Mutations in a Minibinder Against 4-Hydroxybenzoyl-CoA Thioesterase

The target is 4-hydroxybenzoyl-CoA thioesterase from Betaproteobacteria.

Target sequence: MPSVNESAPGTFSFPVRVYYEDTDTAGVVYYAGYLRFLERGRTEWLRALGVGQFRLAQEAGIVFAVRSLNIEYLKPARLDDVLTVLTELTLPGRAQVTLKQRIERDGETLVEASVRIACLNTKTMKPAALPAALRNKMGAS

Starting binder, a minibinder of 76 residues: SREARVEFFDENGRPKGEPQTVRRRDIFYVILAMFEEKGVRSAKITYRDAAGREREEILKFEPRKKGSFSLYFVSS

Here is the predicted structure of the unmutated complex.
């Protein structure tokens, strides 16, 4: 009996339902739809670590941006599926991090991805150090 | 600026579709939509920084067989 909470330590999970806007006329999720699901997973992962991205931009003057993405589509998701987006830190860093993500349906992996994210100054869009408190939380989780 | 002008290109460097003005955070999603629809392989992203200087970045989309691909920025 699979469970979304049987992930390895340090893996964050977030549920997503597939809606019409995510699919083509045959009810199959567009490639871009999976990226939206992965992004939601990353957003909620940061929120669980205490990071509201709007507040971070306003108060610390930094924003996170994807610098690269490698993704493999193994099996399609369809309209009304309930998916689990899994997110795990694989490479920490001062101004960027690398995450491993996957999307599952009923314990079956549909999508795997590796995502490199940079911390940027909101005004210059140049690299900035991750806030120390956040970096520590990433290492502790 | 938080917005950027995005021009799309096929694998031969020829323009595909009309340029768009988008939020910088949405660029990956817009490029994938253009890939699915128009066969886009790269995008030139132009925006002005806080000092008013024009900046240009190139985002590449590298499809692979077996339903995989990479997206990455090649300049800064």
């Amino acid at each position: 009996m699979p469970s979304v909470n049987e992930s390895a330590p340090g893996t964050f999970s977030f549920p997503v339902r597939v809606y019409y806007e995510d699919t083509d006329t045959a009810g199959v999720v567009y490639y871009a739809g999976y990226l939206r699901f992965l992004e939601r997973g990353r957003t909620e992962w940061l929120r669980a670590l205490g990071v509201g991205q709007f507040r971070l931009a306003q108060e610390a003057g930094i924003v996170f941006a994807v610098r690269s993405l490698n993704i493999e589509y193994l099996k399609p998701a369809r309209l009304d599926d309930v998916l689990t987006v899994l997110t795990e830190l694989t490479l920490p860093g001062r101004a960027q991090v690398t995450l491993k993500q996957r999307i599952e349906r009923d314990g079956e992996t549909l999508v795997e991805a590796s995502v490199r994210i940079a911390c940027l100054n909101t005004k210059t869009m140049k690299p900035a150090a991750l806030p120390a408190a956040l970096r520590n939380k990433m290492g502790a989780s | 600026s938080r917005e950027a002008r995005v021009e799309f290109f096929d694998e031969n460097g020829r323009p595909k579709g009309e340029p768009q003005t988008v939020r910088r955070r949405d660029i990956f999603y817009v490029i994938l939509a253009m890939f699915e629809e128009k066969g886009v392989r790269s995008a030139k992203i132009t925006y002005r920084d806080a000092a008013g200087r024009e900046r240009e970045e190139i985002l590449k989309f590298e499809p692979r067989k077996k339903g995989s691909f990479s997206l990455y920025f090649v300049s800064s």

The structures described here, and the direction of every change in binding, were predicted by computation; none was confirmed by measurement.

1. The first design placed phenylalanine in place of Lys66 and tryptophan in place of Phe73. Per the model, binding relative to the running best, here the starting binder, moved clearly downward, so the starting binder was kept. Phe73, on the binder's last strand, had paired backbone to backbone with the target's Arg67 and rested its ring against that residue; Lys66, in the loop before the strand, made only slight contact with the target's Tyr73. The new complex could not be placed reliably, so its contacts cannot be compared. Tryptophan's greater bulk may have suited this spot poorly, but the two mutations were not separated.

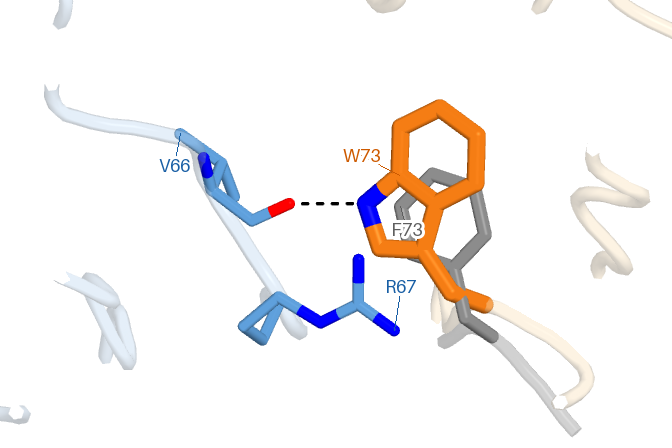
Tryptophan in place of the binder's Phe73 (orange, with the old side chain in gray), near the target's Val66 and Arg67 (blue). These views use one predicted model apiece and draw its polar contacts as dashes; some don't hold up in repeat predictions, and the text doesn't count them.

2. The second design placed lysine in place of Glu11 and methionine in place of Leu71. Summary for the pair: a predicted improvement, of plain size, and this design became the running best. Residue 11 lies in a loop and had no steady contact with the target before or after. Residue 71, on the last strand, kept its backbone pairing with the target's Leu69, although the side-chain packing on Leu69 was no longer seen. The binder's Arg53 also came near the target's Lys126, a like charge. These contacts do not explain the gain, and neither mutation can be credited alone.

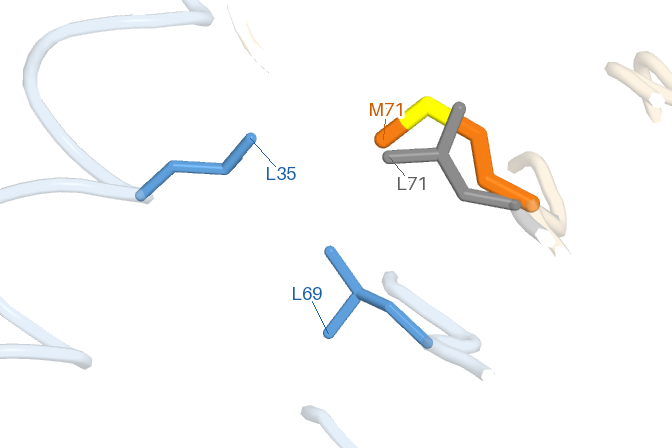
Methionine in place of the binder's Leu71, near the target's Leu35 and Leu69.

3. The third design placed leucine in place of Phe28 and tryptophan in place of Ala50. The complex between the target and this variant was predicted to bind far less tightly than the running best, which stayed as it was. Phe28, on the first helix, had packed against the target's Val66, while Ala50, in a loop, had touched the target's Lys123. The model gave no dependable placement for the variant. Tryptophan is far larger than alanine and may have crowded the loop, though the change at Phe28 could equally have contributed.

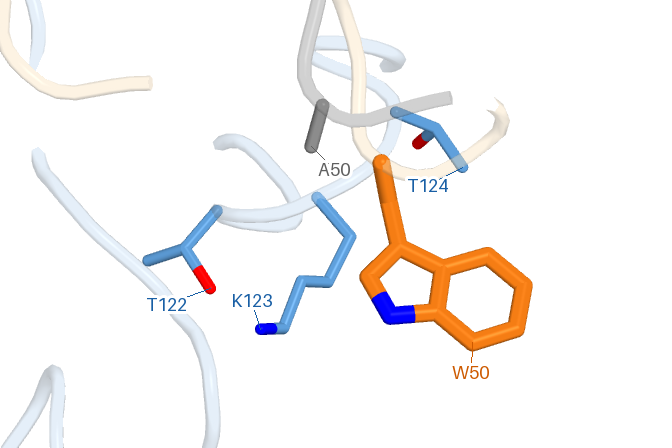
Tryptophan in place of the binder's Ala50, near the target's Thr122, Lys123 and Thr124.

4. The fourth design carried a single mutation, alanine in place of Ser70. The variant was predicted to lose a great deal of affinity, and the running best was unchanged. Ser70, on the last strand, had formed a hydrogen bond to the target's Asn70. With alanine there, no trustworthy complex was predicted. Alanine has no hydroxyl group, so a likely reason is that the polar asparagine was left without its partner.

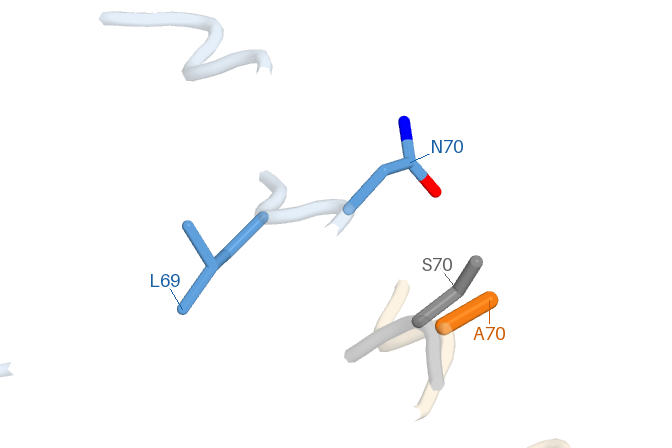
Alanine in place of the binder's Ser70, laid onto the earlier design's pose, near the target's Leu69 and Asn70.

5. Change in the fifth design: histidine in place of Arg55. Predicted effect on the binder's hold on the target: much tighter, and this design became the running best. Arg55, on the fourth strand, had no steady contact in the running best. His55 formed a side-chain hydrogen bond to the backbone of the target's Thr124. Elsewhere, the binder's Phe28 now also packed on the target's Ser68 and Leu69, and its Tyr47 on Met125. Since this was the only mutation, the gain belongs to it, and the new polar contact is a plausible part of the reason.

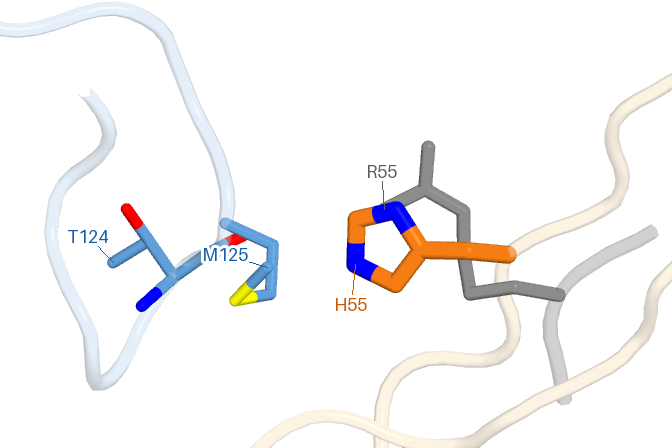
Histidine in place of the binder's Arg55, near the target's Thr124 and Met125.

6. The sixth design placed glutamine in place of Ala50 and phenylalanine in place of Met71. Per the model, binding moved far downward relative to the running best, which was retained. Ala50 had paired through its backbone with the target's Lys123; Gln50 lost that bond and only grazed Thr122 and Lys123. Phe71 kept both the backbone pairing and the packing on the target's Leu69. Farther off, the binder's Arg24 let go of Met125, and Phe28 of Ser68 and Leu69, while Ser70 gained contact with Asn70. The lost loop pairing probably mattered, but the pair of mutations leaves the blame unassigned.

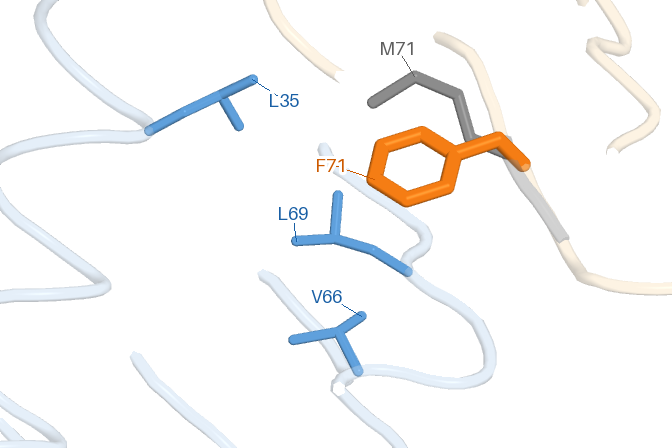
Phenylalanine in place of the binder's Met71, near the target's Leu35, Val66 and Leu69.

7. The seventh design placed phenylalanine in place of Arg25. Summary for this mutation: a large predicted setback, with the running best left in place. Arg25, on the first helix, had formed a salt bridge with the target's Glu39, and Phe25 found no steady contact. The binder's Phe28 also lost its packing on the target's Ser68, and Arg64 its hydrogen bond to Asn70. The simplest inference is that an uncharged ring cannot answer the negative charge of Glu39.

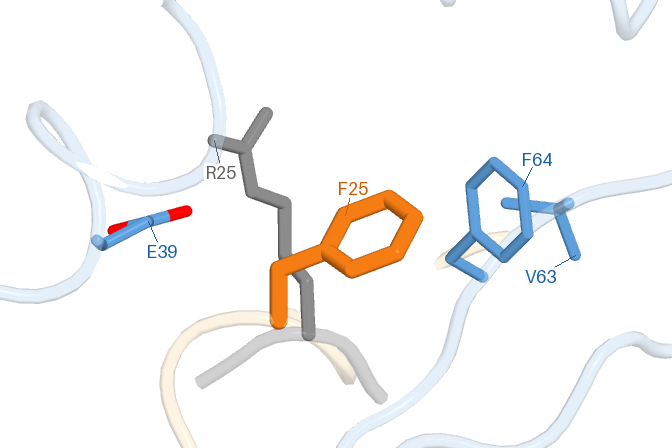
Phenylalanine in place of the binder's Arg25, near the target's Glu39, Val63 and Phe64.

8. The eighth design placed aspartate in place of both Ala50 and Phe73. The complex between the target and this variant was predicted to bind far less tightly than the running best, which carried on unchanged. Both positions had paired through their backbones, Ala50 with the target's Lys123 and Phe73 with Arg67, and both had packed on those residues. No reliable pose emerged for the variant. Aspartate is small and charged and cannot replace the broad nonpolar ring of Phe73, which may be part of the reason, but the two changes were not tested apart.

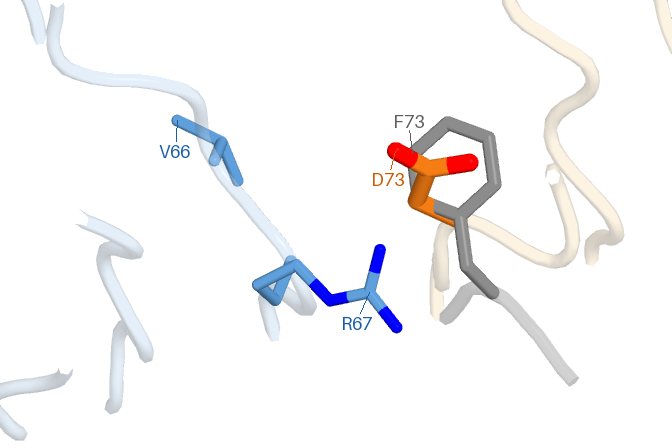
Aspartate in place of the binder's Phe73, near the target's Val66 and Arg67.

9. The ninth design placed leucine in place of Arg24 and glutamate in place of Ala51. The variant was predicted to gain affinity, by a plain margin, and it became the running best. Arg24, on the first helix, had packed on the target's Met125, which Leu24 only brushed. Glu51, in the loop, lightly touched Lys123 and Thr124. The binder's Arg2 now packed on Met125 and formed a side-chain hydrogen bond to the backbone of Thr122, while Arg64 lost its bond to Asn70. Glutamate's negative charge near Lys123 may have helped, but the mutations came together.

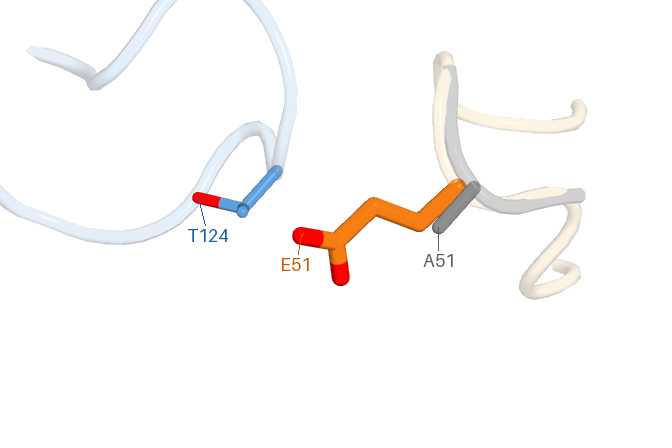
Glutamate in place of the binder's Ala51, near the target's Thr124.

10. Change in the tenth design: histidine in place of Phe28. Predicted effect on the binder's hold on the target: much looser, so the running best stood. Phe28 had packed on the target's Val66, Ser68 and Leu69; His28 kept only Val66. The binder's Ser68 gained a hydrogen bond to the backbone of Ile71 and packing on Glu72, which evidently did not make up the difference in the prediction. Histidine is more polar than phenylalanine, and so probably a poorer match for the nonpolar Val66 and Leu69.

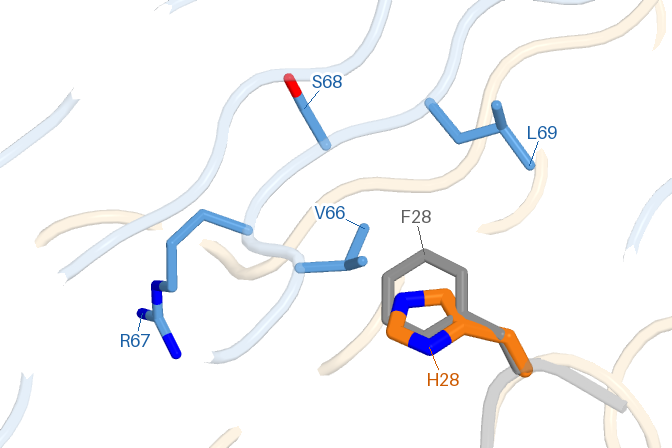
Histidine in place of the binder's Phe28, near the target's Val66, Arg67, Ser68 and Leu69.

11. The eleventh design placed glutamine in place of Gly67 and methionine in place of Phe69. Per the model, binding moved far downward relative to the running best, which was kept. Gln67 retained the backbone pairing with the target's Tyr73 and added packing on it. Met69 held its backbone pairing with Ile71 and its packing on Ile71 and Tyr73, but lost Tyr31. The missing contact between aromatic rings may have contributed, yet most contacts survived, and they do not account for so large a drop.

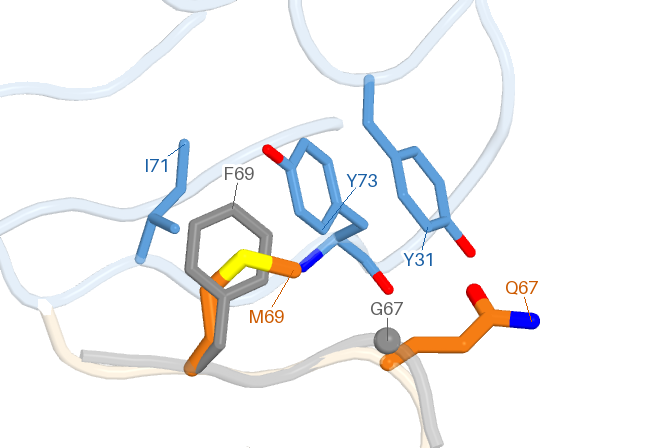
Glutamine in place of the binder's Gly67 and methionine in place of its Phe69, near the target's Tyr31, Ile71 and Tyr73.

12. The twelfth design placed leucine in place of Ala50 and arginine in place of Ser68. Summary for the pair: a neutral change, as predicted, and the running best was not replaced. Leu50 preserved both the backbone pairing with the target's Lys123 and the packing on it. Arg68, on the last strand, packed on Glu72, where Ser68 had made only faint contact. The preserved pairing fits the unchanged prediction, although opposing effects of the two mutations cannot be excluded.

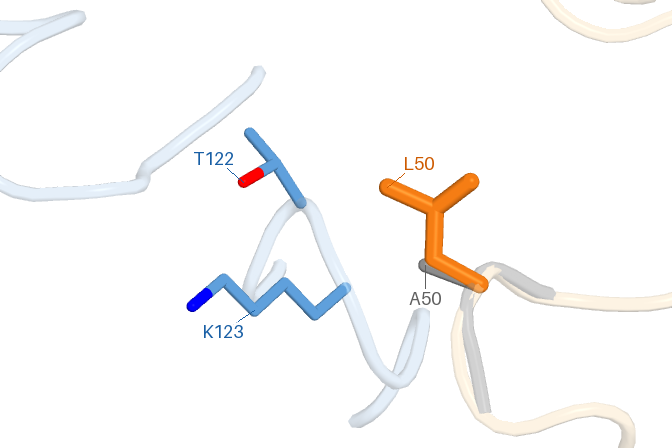
Leucine in place of the binder's Ala50, near the target's Thr122 and Lys123.

13. The thirteenth design placed alanine in place of Tyr29 and asparagine in place of Asp49. The complex between the target and this variant was predicted to bind far less tightly than the running best, which remained. Tyr29, on the first helix, had packed on the target's Leu35 and Arg36 and formed a hydrogen bond to Glu39; Ala29 merely skimmed Ala32. Asn49 lost the packing that Asp49 had made on Thr124, and the contacts of the binder's Arg2 with Met125 and His55 with Thr124 also disappeared. Alanine is too small to replace tyrosine's contacts, a likely but not isolated cause.

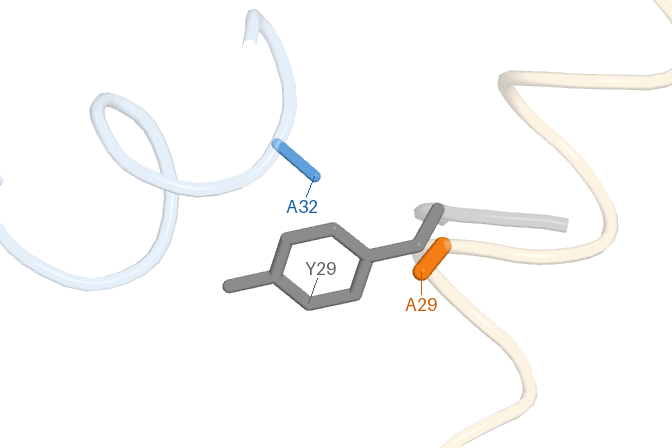
Alanine in place of the binder's Tyr29, with the old binder laid onto the new pose, near the target's Ala32.

14. The fourteenth design placed leucine in place of Ser68 and tryptophan in place of Tyr72. The variant was predicted to lose much of its affinity, and the running best was untouched. Both residues sit on the last strand. Ser68 had made faint contact with the target's Ile71 and Glu72, and Tyr72 had packed on the target's Ser68. The variant's pose was too uncertain to read, so the contacts offer no explanation, and the two mutations cannot be told apart.

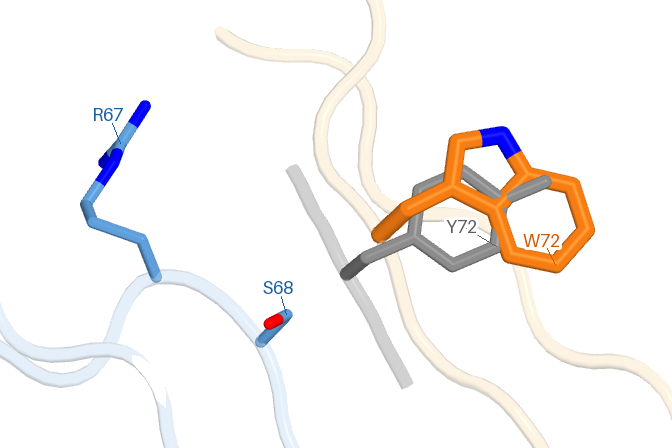
Tryptophan in place of the binder's Tyr72, laid onto the earlier design's pose, near the target's Arg67 and Ser68.

15. Change in the fifteenth design: tyrosine in place of Asp49 and valine in place of Gly67. Predicted effect on the binder's hold on the target: much looser, leaving the running best as before. Asp49, on the third strand, had packed on the target's Thr124, and Gly67 had paired through its backbone with Tyr73. No dependable complex was predicted. Both new side chains are bulkier than the old, which may have disturbed the fit, but neither can be blamed singly.

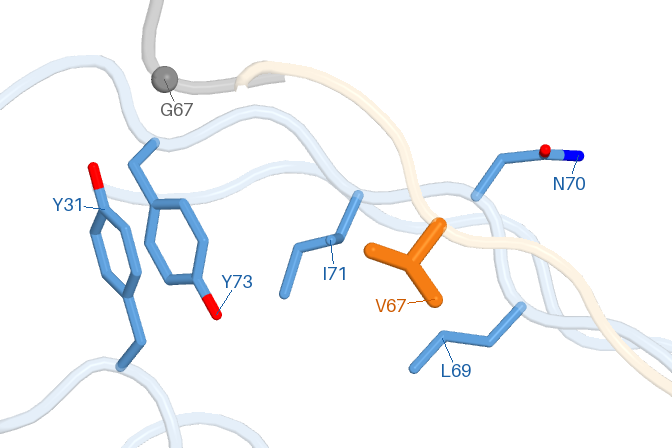
Valine in place of the binder's Gly67, laid onto the earlier design's pose, near the target's Tyr31, Leu69, Asn70, Ile71 and Tyr73.

16. The sixteenth design placed alanine in place of Ser70 and serine in place of Tyr72. Per the model, binding moved clearly downward relative to the running best, which was retained. Ala70 packed on the target's Asn70 but no longer formed the hydrogen bond, while the binder's Arg64 gained one to the same residue. Ser72 still packed on the target's Ser68. Loss of the serine hydroxyl at position 70 is again a reasonable inference, though the smaller side chain at 72 may have added to the effect.

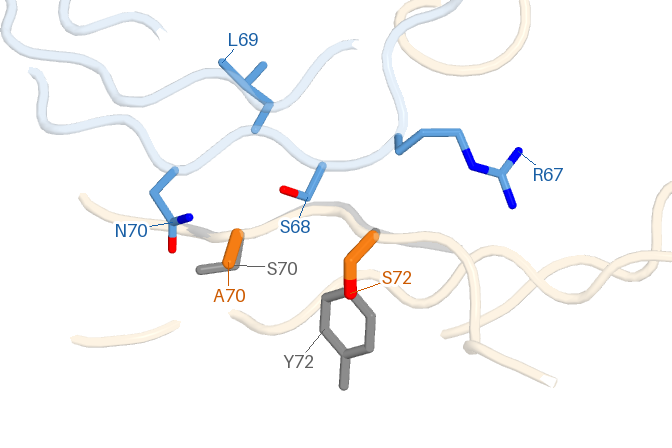
Alanine in place of the binder's Ser70 and serine in place of its Tyr72, near the target's Arg67, Ser68, Leu69 and Asn70.

The best design overall was the ninth, which carried lysine at 11, leucine at 24, glutamate at 51, histidine at 55 and methionine at 71. Its predicted binding was far better than that of the starting binder.

Final binder: SREARVEFFDKNGRPKGEPQTVRLRDIFYVILAMFEEKGVRSAKITYRDAEGREHEEILKFEPRKKGSFSMYFVSS

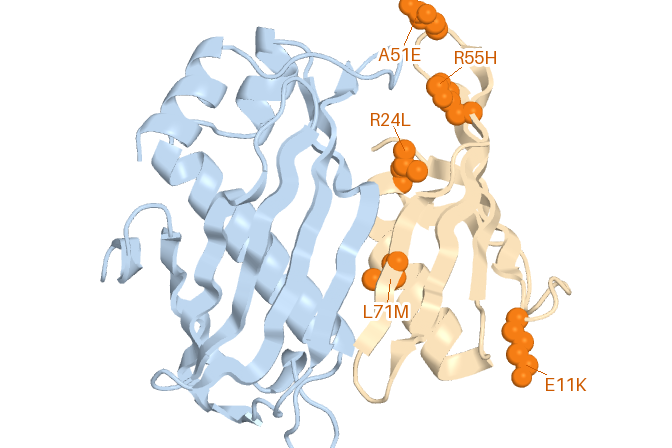
The whole final complex, with the target in pale blue, the binder in pale orange, and the side chains that differ from the start as orange spheres.

What this target wants from a binder, as far as the predictions show, is first a strand that lies along its own strand from Arg67 to Tyr73. Binder residues 67, 69, 71 and 73 supply that backbone pairing. The predictions favor keeping glycine at 67 and phenylalanine at 69 and 73, since every replacement tried there fell in a weaker predicted design, though always beside a second mutation. Position 71 worked with leucine or methionine. Between them, position 70 wants serine's hydroxyl for Asn70: alanine was predicted to be worse alone and in a pair. Tyrosine at 72 is the safer choice, with less certainty.

The first helix should present a large nonpolar ring at 28, toward Val66 and Leu69; histidine alone was predicted to be much worse. Arginine at 25 suits Glu39, and tyrosine at 29 probably helps against the same helix of the target.

Around Thr122 to Met125, histidine at 55 is the best-supported choice. Position 50 should preserve its backbone pairing with Lys123: alanine did, and leucine did so in a neutral pair, whereas tryptophan, glutamine and aspartate all appeared in much weaker predicted designs. Aspartate at 49 is best left alone, with the same caution about paired mutations. Position 68 seems more tolerant, at least of arginine. The predictions advise against removing the charge facing Glu39, the hydroxyl facing Asn70, or the aromatic ring at 28.